The target was a bacterial protein containing a PadR-type transcription regulator N-terminal domain, and the binder was a nanobody of 113 residues, numbered sequentially along its chain. Structures and effects on binding alike were computed, so they are plausible estimates rather than measurements.

Target sequence: MKLLSRQEEMLLIAVWRLQHDAYGVKIRELLKELTGKEWAFGAIFTMLDRLVQKELLTSYLTDPTPERGGRSKRIYQLRKDGKQALIEIQQVQKSLWDGLEGLSLEKN

Starting design: EVQLVESGGGVVQPGGSLRLSCVASRINFRASDFAWYRQTPGNQRDWLATILDDGSTDYADSVKGRFTVSRDNAKNTVYLQMNSLRPEDTALYYCRDESGLYWGQGTLVTVSS

Structure prediction before any mutation:
């Protein structure tokens, strides 16, 4: 099993889902929507740095556009190893969750 | 080459205030996001505050309500206003261009009696 935290896994998923829009603000917004929790930018950027250092992500800086003020954004993308890590984690999670059918909070 | 220069550090008593400055050169300042970090010897750099290119801010819980990050796009400068300083705020303070991934050299803040 890859040595990824649950938060790092969620970050890789968010980057994949956002495609060419995976920059800090959008990543934070998506993670809040998916988890119901506010994520600090420091936590997000620190984990993004680690994932790039681990060669699971890459990033590039966009050129400013002339539309409404021209903004540069750092876009993150999954590298091959990042995609492979998610696939392997998903396979393990399927195995762990297999057989939990009928899990219920219902009393007798 | 891109250069970030922090200044405004010094020695201050507990409860005091300091204002740090980070002057950036040779970057597209208006399009960049910036953050402040601090580091004590032997430890990792701790994130403190972020200011985005649109002026939006976020803070670590440890400094929320005491520190304020701001920017002046005309001067290519990011500020950190530090109020109600405590001995545990003693550290080397860095600014970082989060868009270009550049670090400054740091400015030392010492909070002691």
């Amino acid at each position: 099993m890859k040595l990824l935290s649950r938060q790092e896994e969620m970050l890789l998923i968010a980057v994949w889902r956002l495609q060419h829009d995976a920059y800090g603000v959008k990543i934070r917004e998506l993670l809040k929507e998916l988890t119901g929790k506010e994520w600090a930018f420091g936590a997000i950027f620190t984990m993004l740095d680690r994932l790039v250092q681990k060669e699971l992500l890459t990033s590039y800086l966009t050129d400013p556009t002339p539309e409404r003020g021209g903004r540069s954004k750092r876009i993150y993308q999954l590298r091959k190893d990042g995609k492979q890590a998610l696939i392997e984690i998903q396979q393990v999670q399927k195995s762990l969750w297999d057989g939990l059918e009928g899990l219920s909070l219902e009393k007798n | 080459e891109v250069q970030l220069v922090e200044s405004g550090g010094g020695v201050v008593q507990p409860g005091g205030s300091l204002r740090l400055s980070c002057v950036a050169s040779r970057i597209n300042f208006r399009a960049s996001d910036f953050a402040w970090y601090r580091q004590t010897p032997g430890n990792q750099r701790d994130w403190l505050a972020t200011i985005l290119d649109d002026g939006s801010t976020d803070y670590a819980d440890s400094v929320k309500g005491r520190f304020t990050v701001s920017r002046d796009n005309a001067k290519n400068t990011v500020y950190l206003q530090m109020n109600s300083l405590r001995p545990e705020d003693t550290a080397l303070y860095y600014c970082r261009d989060e868009s270009g991934l550049y670090w400054g050299q740091g400015t030392l803040v010492t909070v002691s009696s």

In the starting model, the nanobody's CDR2 residues T50, L52 and D58 gathered around the target's helical F41, while framework residue W47 lay against the target's A40 and G42. Binder A31 and D53 met the target loop carrying R71 and K73. In CDR3, R96 paired with target D49, and S99 and L101 contacted target R74 on a strand.

## Design 1: R96→S

R96 in CDR3 formed a salt bridge with D49 on a target helix. With serine in its place, predicted binding was greatly reduced, and the variant could not be placed reliably on the target. Serine is short and neutral, so losing the charge pair was the likely cause.

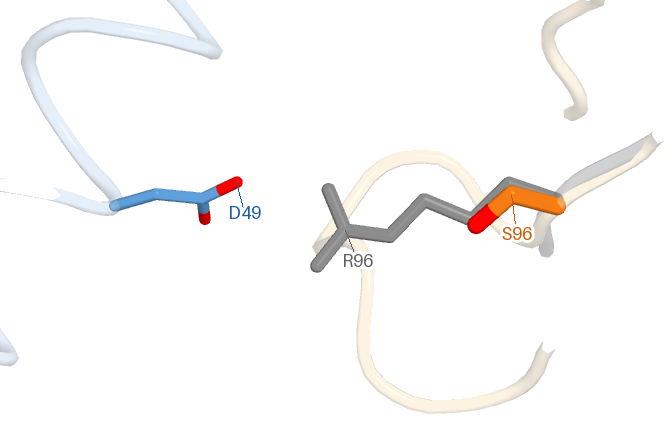
R96→S overlaid on the starting pose near target D49, with the old side chain gray, the new one orange and target residues blue. Throughout, dashed lines are the polar contacts of just the one model drawn; the discussion ignores those that don't recur across predictions.

## Design 2: R30→F

The CDR1 residue R30 had no consistent contact with the target. The phenylalanine variant ranked about level with the starting design and was not kept. Its ring only grazed target R71, apparently too little to matter.

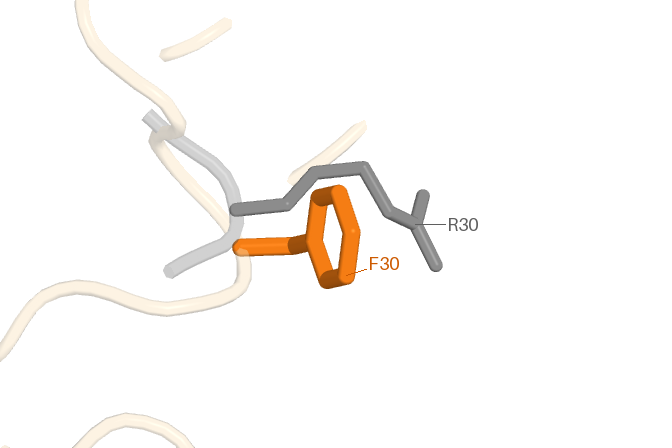
R30→F, with no target residue near enough to be shown.

## Design 3: G100→Y

G100 in CDR3 made marginal contact with target R74. Tyrosine here reduced predicted binding and left the binder's position uncertain. A large ring may have been hard to accommodate between S99 and L101, both of which engaged that same target arginine.

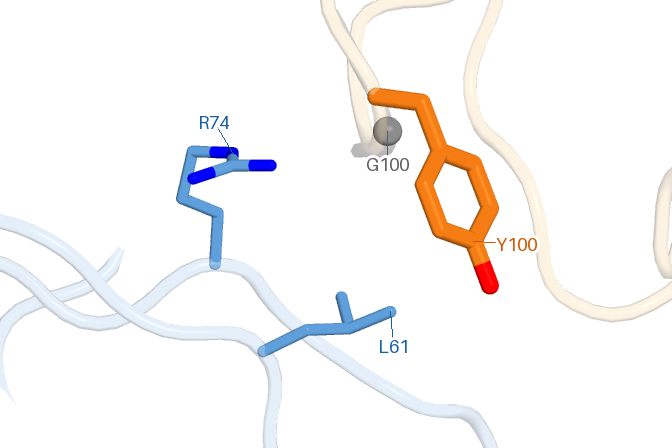
G100→Y beside target L61 and R74.

## Design 4: L101→P

The CDR3 side chain L101 rested against target R74. The proline variant ranked far lower, with no dependable binding arrangement. Proline lacks leucine's reach and also constrains the backbone, so it may have both removed the contact and distorted the loop.

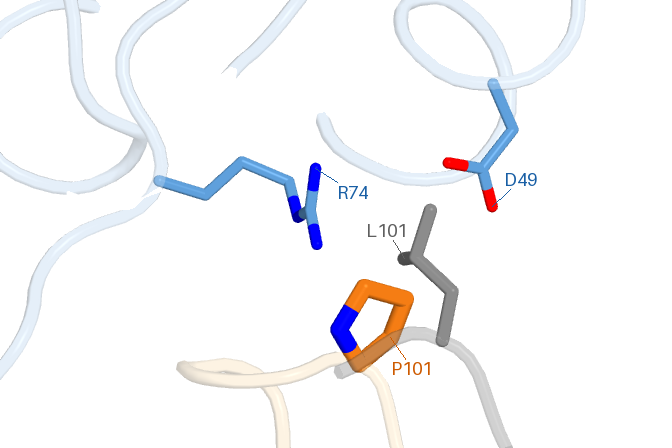
L101→P near target D49 and R74.

## Design 5: L101→T

The same leucine, lying against target R74, was changed to threonine. Predicted binding was reduced, though less severely than with proline, and the docking was again uncertain. A shorter, more polar side chain was probably a poorer partner for the hydrocarbon stem of the arginine.

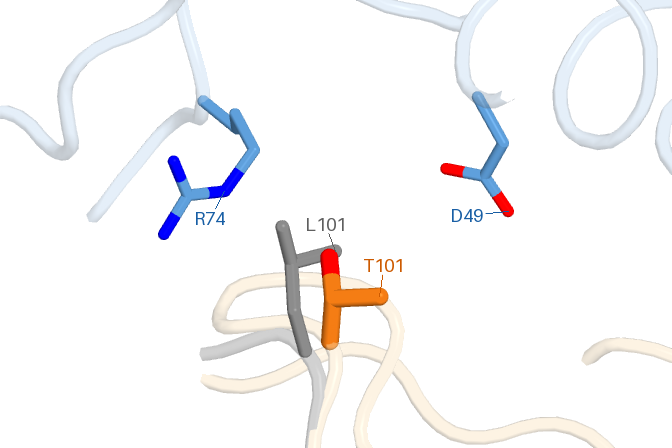
L101→T overlaid on the starting pose, with target D49 and R74.

## Design 6: D58→N

D58 in CDR2 touched target F41 and hydrogen-bonded to its backbone. Asparagine caused a large drop in predicted binding, and no trustworthy pose emerged. Because asparagine is similar in size and can also form hydrogen bonds, the contacts did not explain so large an effect.

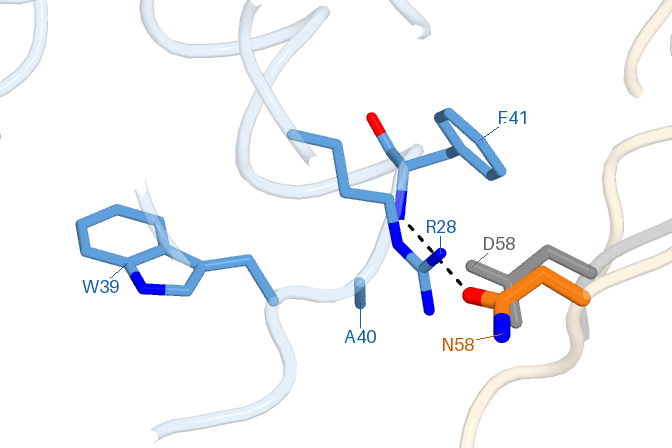
D58→N with target R28, W39, A40 and F41.

## Design 7: G100→A

Alanine replaced the CDR3 glycine at the fringe of target R74. Predicted binding was essentially unchanged, and the starting design remained the best so far. The contact stayed marginal, suggesting that there was room for a methyl group but little for it to do.

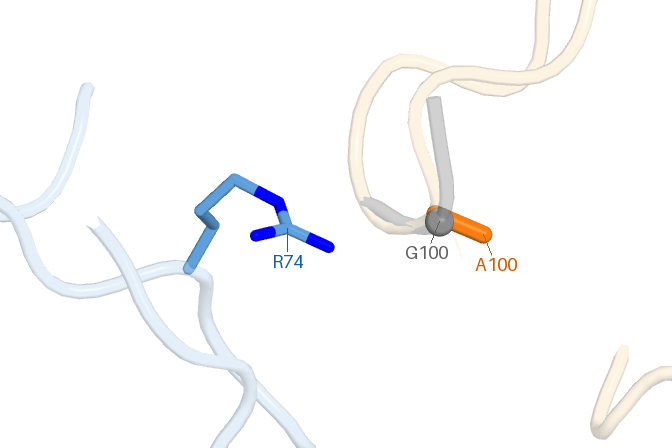
G100→A next to target R74.

## Design 8: D58→G

This mutation removed the CDR2 side chain that lay against target F41 and bonded to its backbone. The design ranked much lower and lacked a well-defined position on the target. Glycine presumably could replace neither the hydrogen bond nor the surface contact.

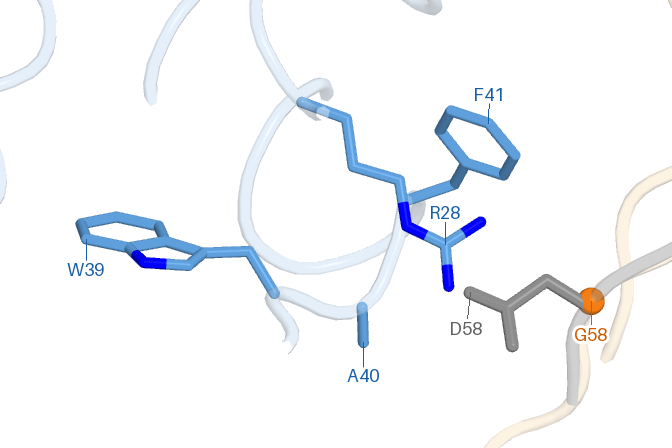
D58→G overlaid on the starting pose, with target R28, W39, A40 and F41.

## Design 9: E98→A

E98 in CDR3 only brushed target F45 and R74. Changing it to alanine sharply reduced predicted binding and left the complex ill-defined. Such light contacts did not account for the loss, although the glutamate might have supported the loop's shape or complemented the nearby positive charge.

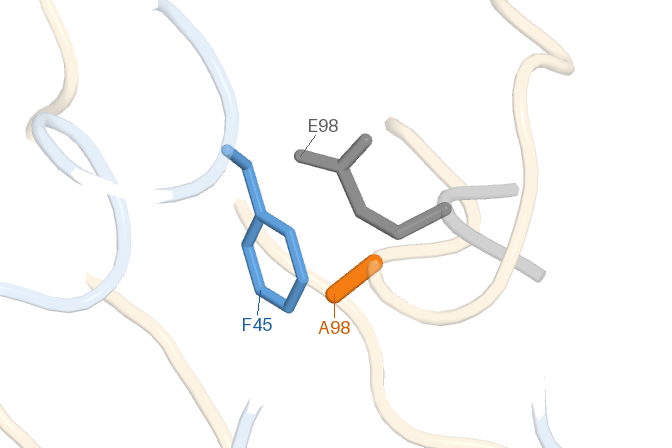
E98→A beside target F45.

## Design 10: R30→S

Serine was substituted for binder R30, which had no persistent partner on the target. The ranking stayed about the same, and the mutation was not retained. Serine found no steady partner either, so this position appeared indifferent to the sizes and charges tried.

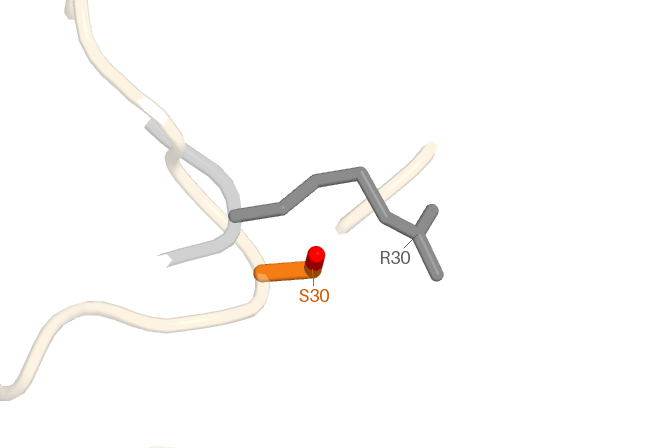
R30→S, with no target residue within drawing range.

## Design 11: L101→V

Valine was tried in place of the CDR3 leucine that leaned on target R74. This design ranked lower, and its placement was unreliable. Since valine is nonpolar yet fared like threonine, hydrophobicity alone seemed insufficient. Both are shorter than leucine and branch closer to the backbone, pointing to a need for reach and shape.

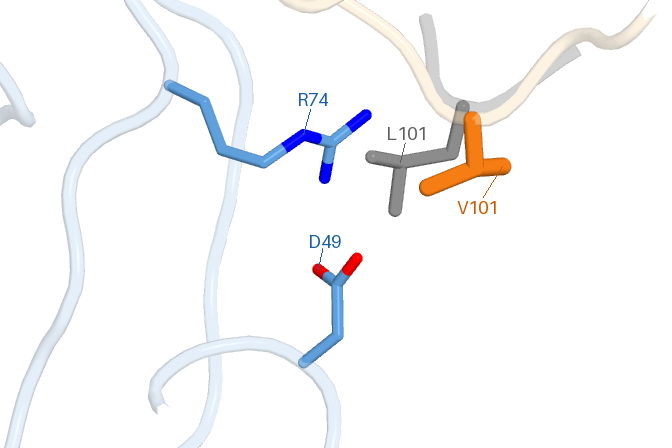
L101→V near target D49 and R74.

## Design 12: L52→R

L52 in CDR2 sat against target F41. With arginine there, predicted binding was strongly reduced and the model settled on no convincing complex. A long, charged side chain probably suited this nonpolar spot poorly, especially with the target's positively charged loop nearby.

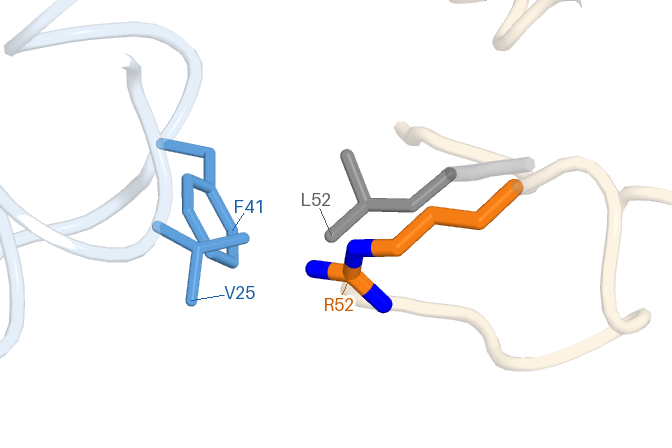
L52→R with target V25 and F41.

## Design 13: D58→Q

Glutamine replaced the CDR2 aspartate that contacted target F41 and its backbone. Predicted binding was greatly improved, making this the best design so far. Q58 hydrogen-bonded to the backbone of both target W39 and F41 and lay against A40 and F41, while binder L52 gained contact with target V25.

Glutamine carries the same amide as asparagine but is one methylene longer. Their opposite outcomes suggested that the gain depended on getting the amide far enough to meet the target backbone, rather than simply on removing a negative charge.

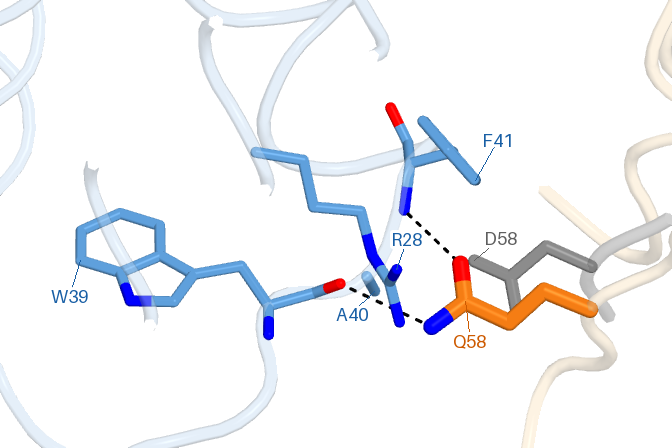
D58→Q with target R28, W39, A40 and F41.

## Design 14: S99→D

In the design carrying Q58, the CDR3 residue S99 used its backbone to hydrogen-bond with target R74. The aspartate variant ranked higher and was carried forward. D99 kept that bond, bonded to the backbone of target R74, and lay against target K73, forming a salt bridge with it. Binder A31 also gained a backbone hydrogen bond to that lysine. An acidic group probably complemented this basic stretch of the target better than a neutral hydroxyl.

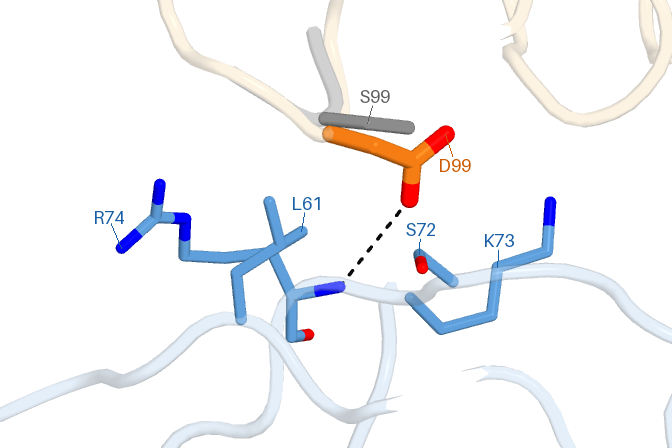
S99→D with target L61, S72, K73 and R74.

## Design 15: T50→M

T50 in CDR2 touched target F41. Methionine reduced predicted binding relative to the best design so far, which carried D58→Q + S99→D. M50 reached target F45 as well as F41, but other contacts disappeared: binder A31 and D53 lost their hydrogen bond and salt bridge, respectively, to target K73, and binder W47 left target A40. The bulkier side chain probably shifted the binder, costing more than it added.

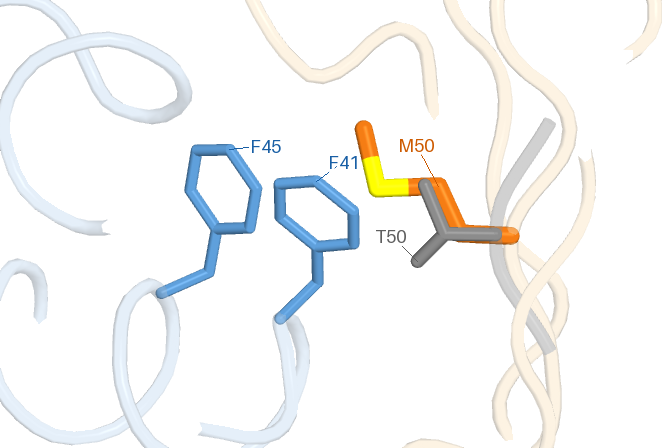
T50→M beside target F41 and F45.

## Design 16: D33→E

In the best design so far, D33 in CDR1 formed a salt bridge with target K73. Lengthening it to glutamate gave a far lower ranking and no reliable pose. The charge was conserved, so geometry was the likely problem, with the extra methylene perhaps misplacing the carboxylate around an already closely surrounded lysine.

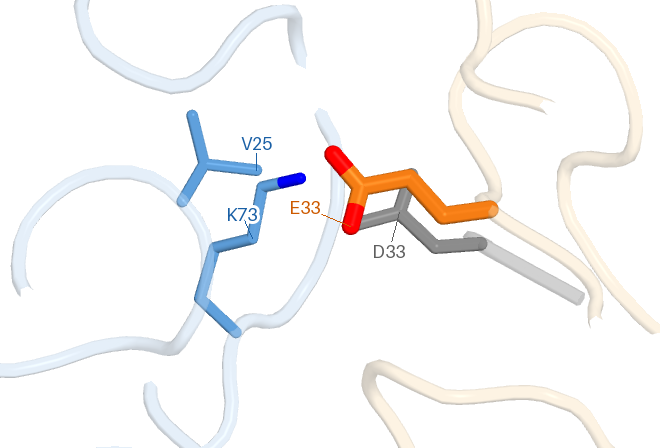
D33→E with target V25 and K73.

## Design 17: Q58→W

Binder Q58 bonded to the backbone of target W39 and F41 and contacted A40 and F41. Predicted binding fell when it became tryptophan. The ring lay against target R28 and F41, but the backbone hydrogen bonds and the A40 contact were gone. Aromatic surface apparently could not make up for a well-placed amide.

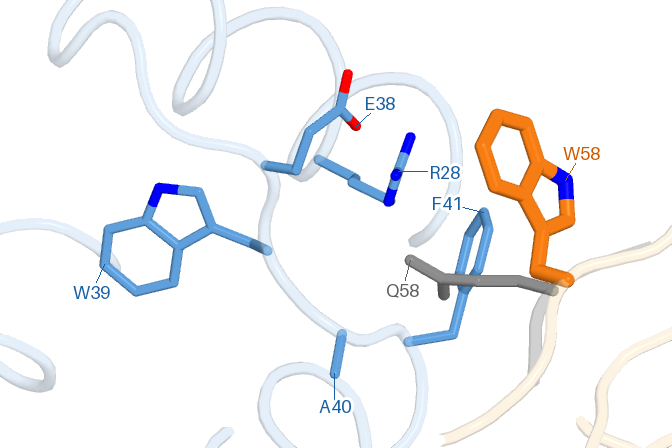
Q58→W with target R28, E38, W39, A40 and F41.

## Design 18: T50→G

Glycine replaced the CDR2 threonine adjoining target F41. The variant ranked far below the best design so far, and its position on the target was unresolved. Removing the side chain may have left a gap or loosened the binder locally. Together with the methionine result, this suggested a preference for intermediate size.

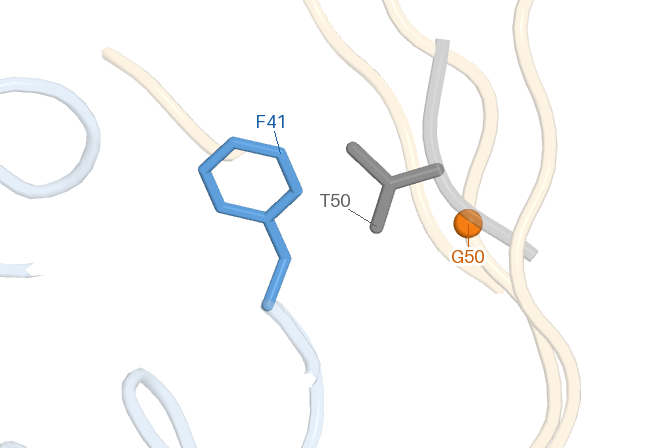
T50→G next to target F41.

## Design 19: A31→G

A31 in CDR1 touched target R71 and made a backbone hydrogen bond to target K73. Glycine improved predicted binding, and the mutation was kept. G31 gave up the R71 contact but retained the bond to K73, while binder N28 gained a hydrogen bond to the backbone of target G70. Removing the methyl group may have let CDR1 settle more favorably against the target loop.

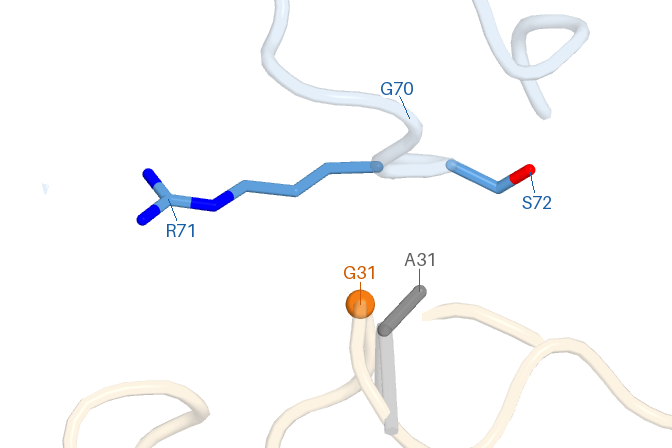
A31→G with target G70, R71 and S72.

## The resulting design

The best design overall combined A31→G + D58→Q + S99→D. It ranked far higher than the starting design, and its interface was predicted with confidence.

Final sequence: EVQLVESGGGVVQPGGSLRLSCVASRINFRGSDFAWYRQTPGNQRDWLATILDDGSTQYADSVKGRFTVSRDNAKNTVYLQMNSLRPEDTALYYCRDEDGLYWGQGTLVTVSS

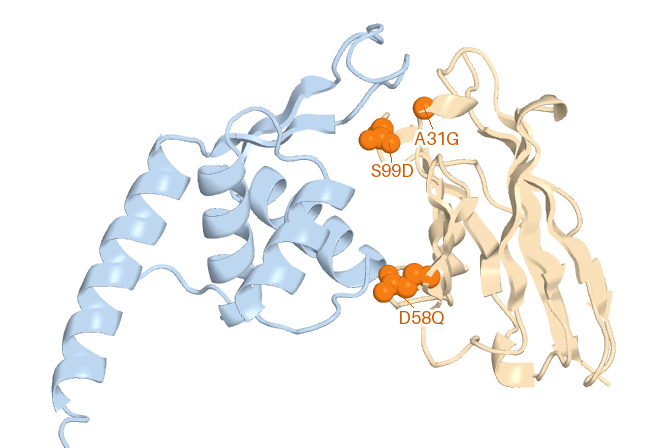
The whole final complex, with the target pale blue, the binder pale orange and side chains that differ from the start shown as orange spheres.

## What the predictions favored

Around target F41, the predictions favored a snug nonpolar fit edged by hydrogen bonds. Binder T50 and L52 contacted the phenylalanine, and W47, which was never varied, covered target A40 and G42. At binder position 58, glutamine was preferred, probably because its amide reached the backbone of target W39 and F41.

Along target G70 to R74, the predictions favored acidic side chains and backbone hydrogen bonds. Binder D33, D53 and D99 paired with target K73, and the untested D53 also paired with R71. Glycine at binder position 31 accompanied hydrogen bonds from N28 to target G70 and S72. In CDR3, the preferred residues were R96 opposite target D49, E98 against target F45 and L101 against target R74.

Binder position 30 tolerated both substitutions tried, and position 100 accepted alanine. The changes to avoid, by these predictions, were removing the charged side chains at binder positions 96 and 98, shortening L101, putting arginine at 52 or tyrosine at 100, markedly enlarging or shrinking T50, and using asparagine, glycine or tryptophan at 58. Even with the charge preserved, as in D33→E, modelled binding appeared to depend on a side chain of the appropriate length.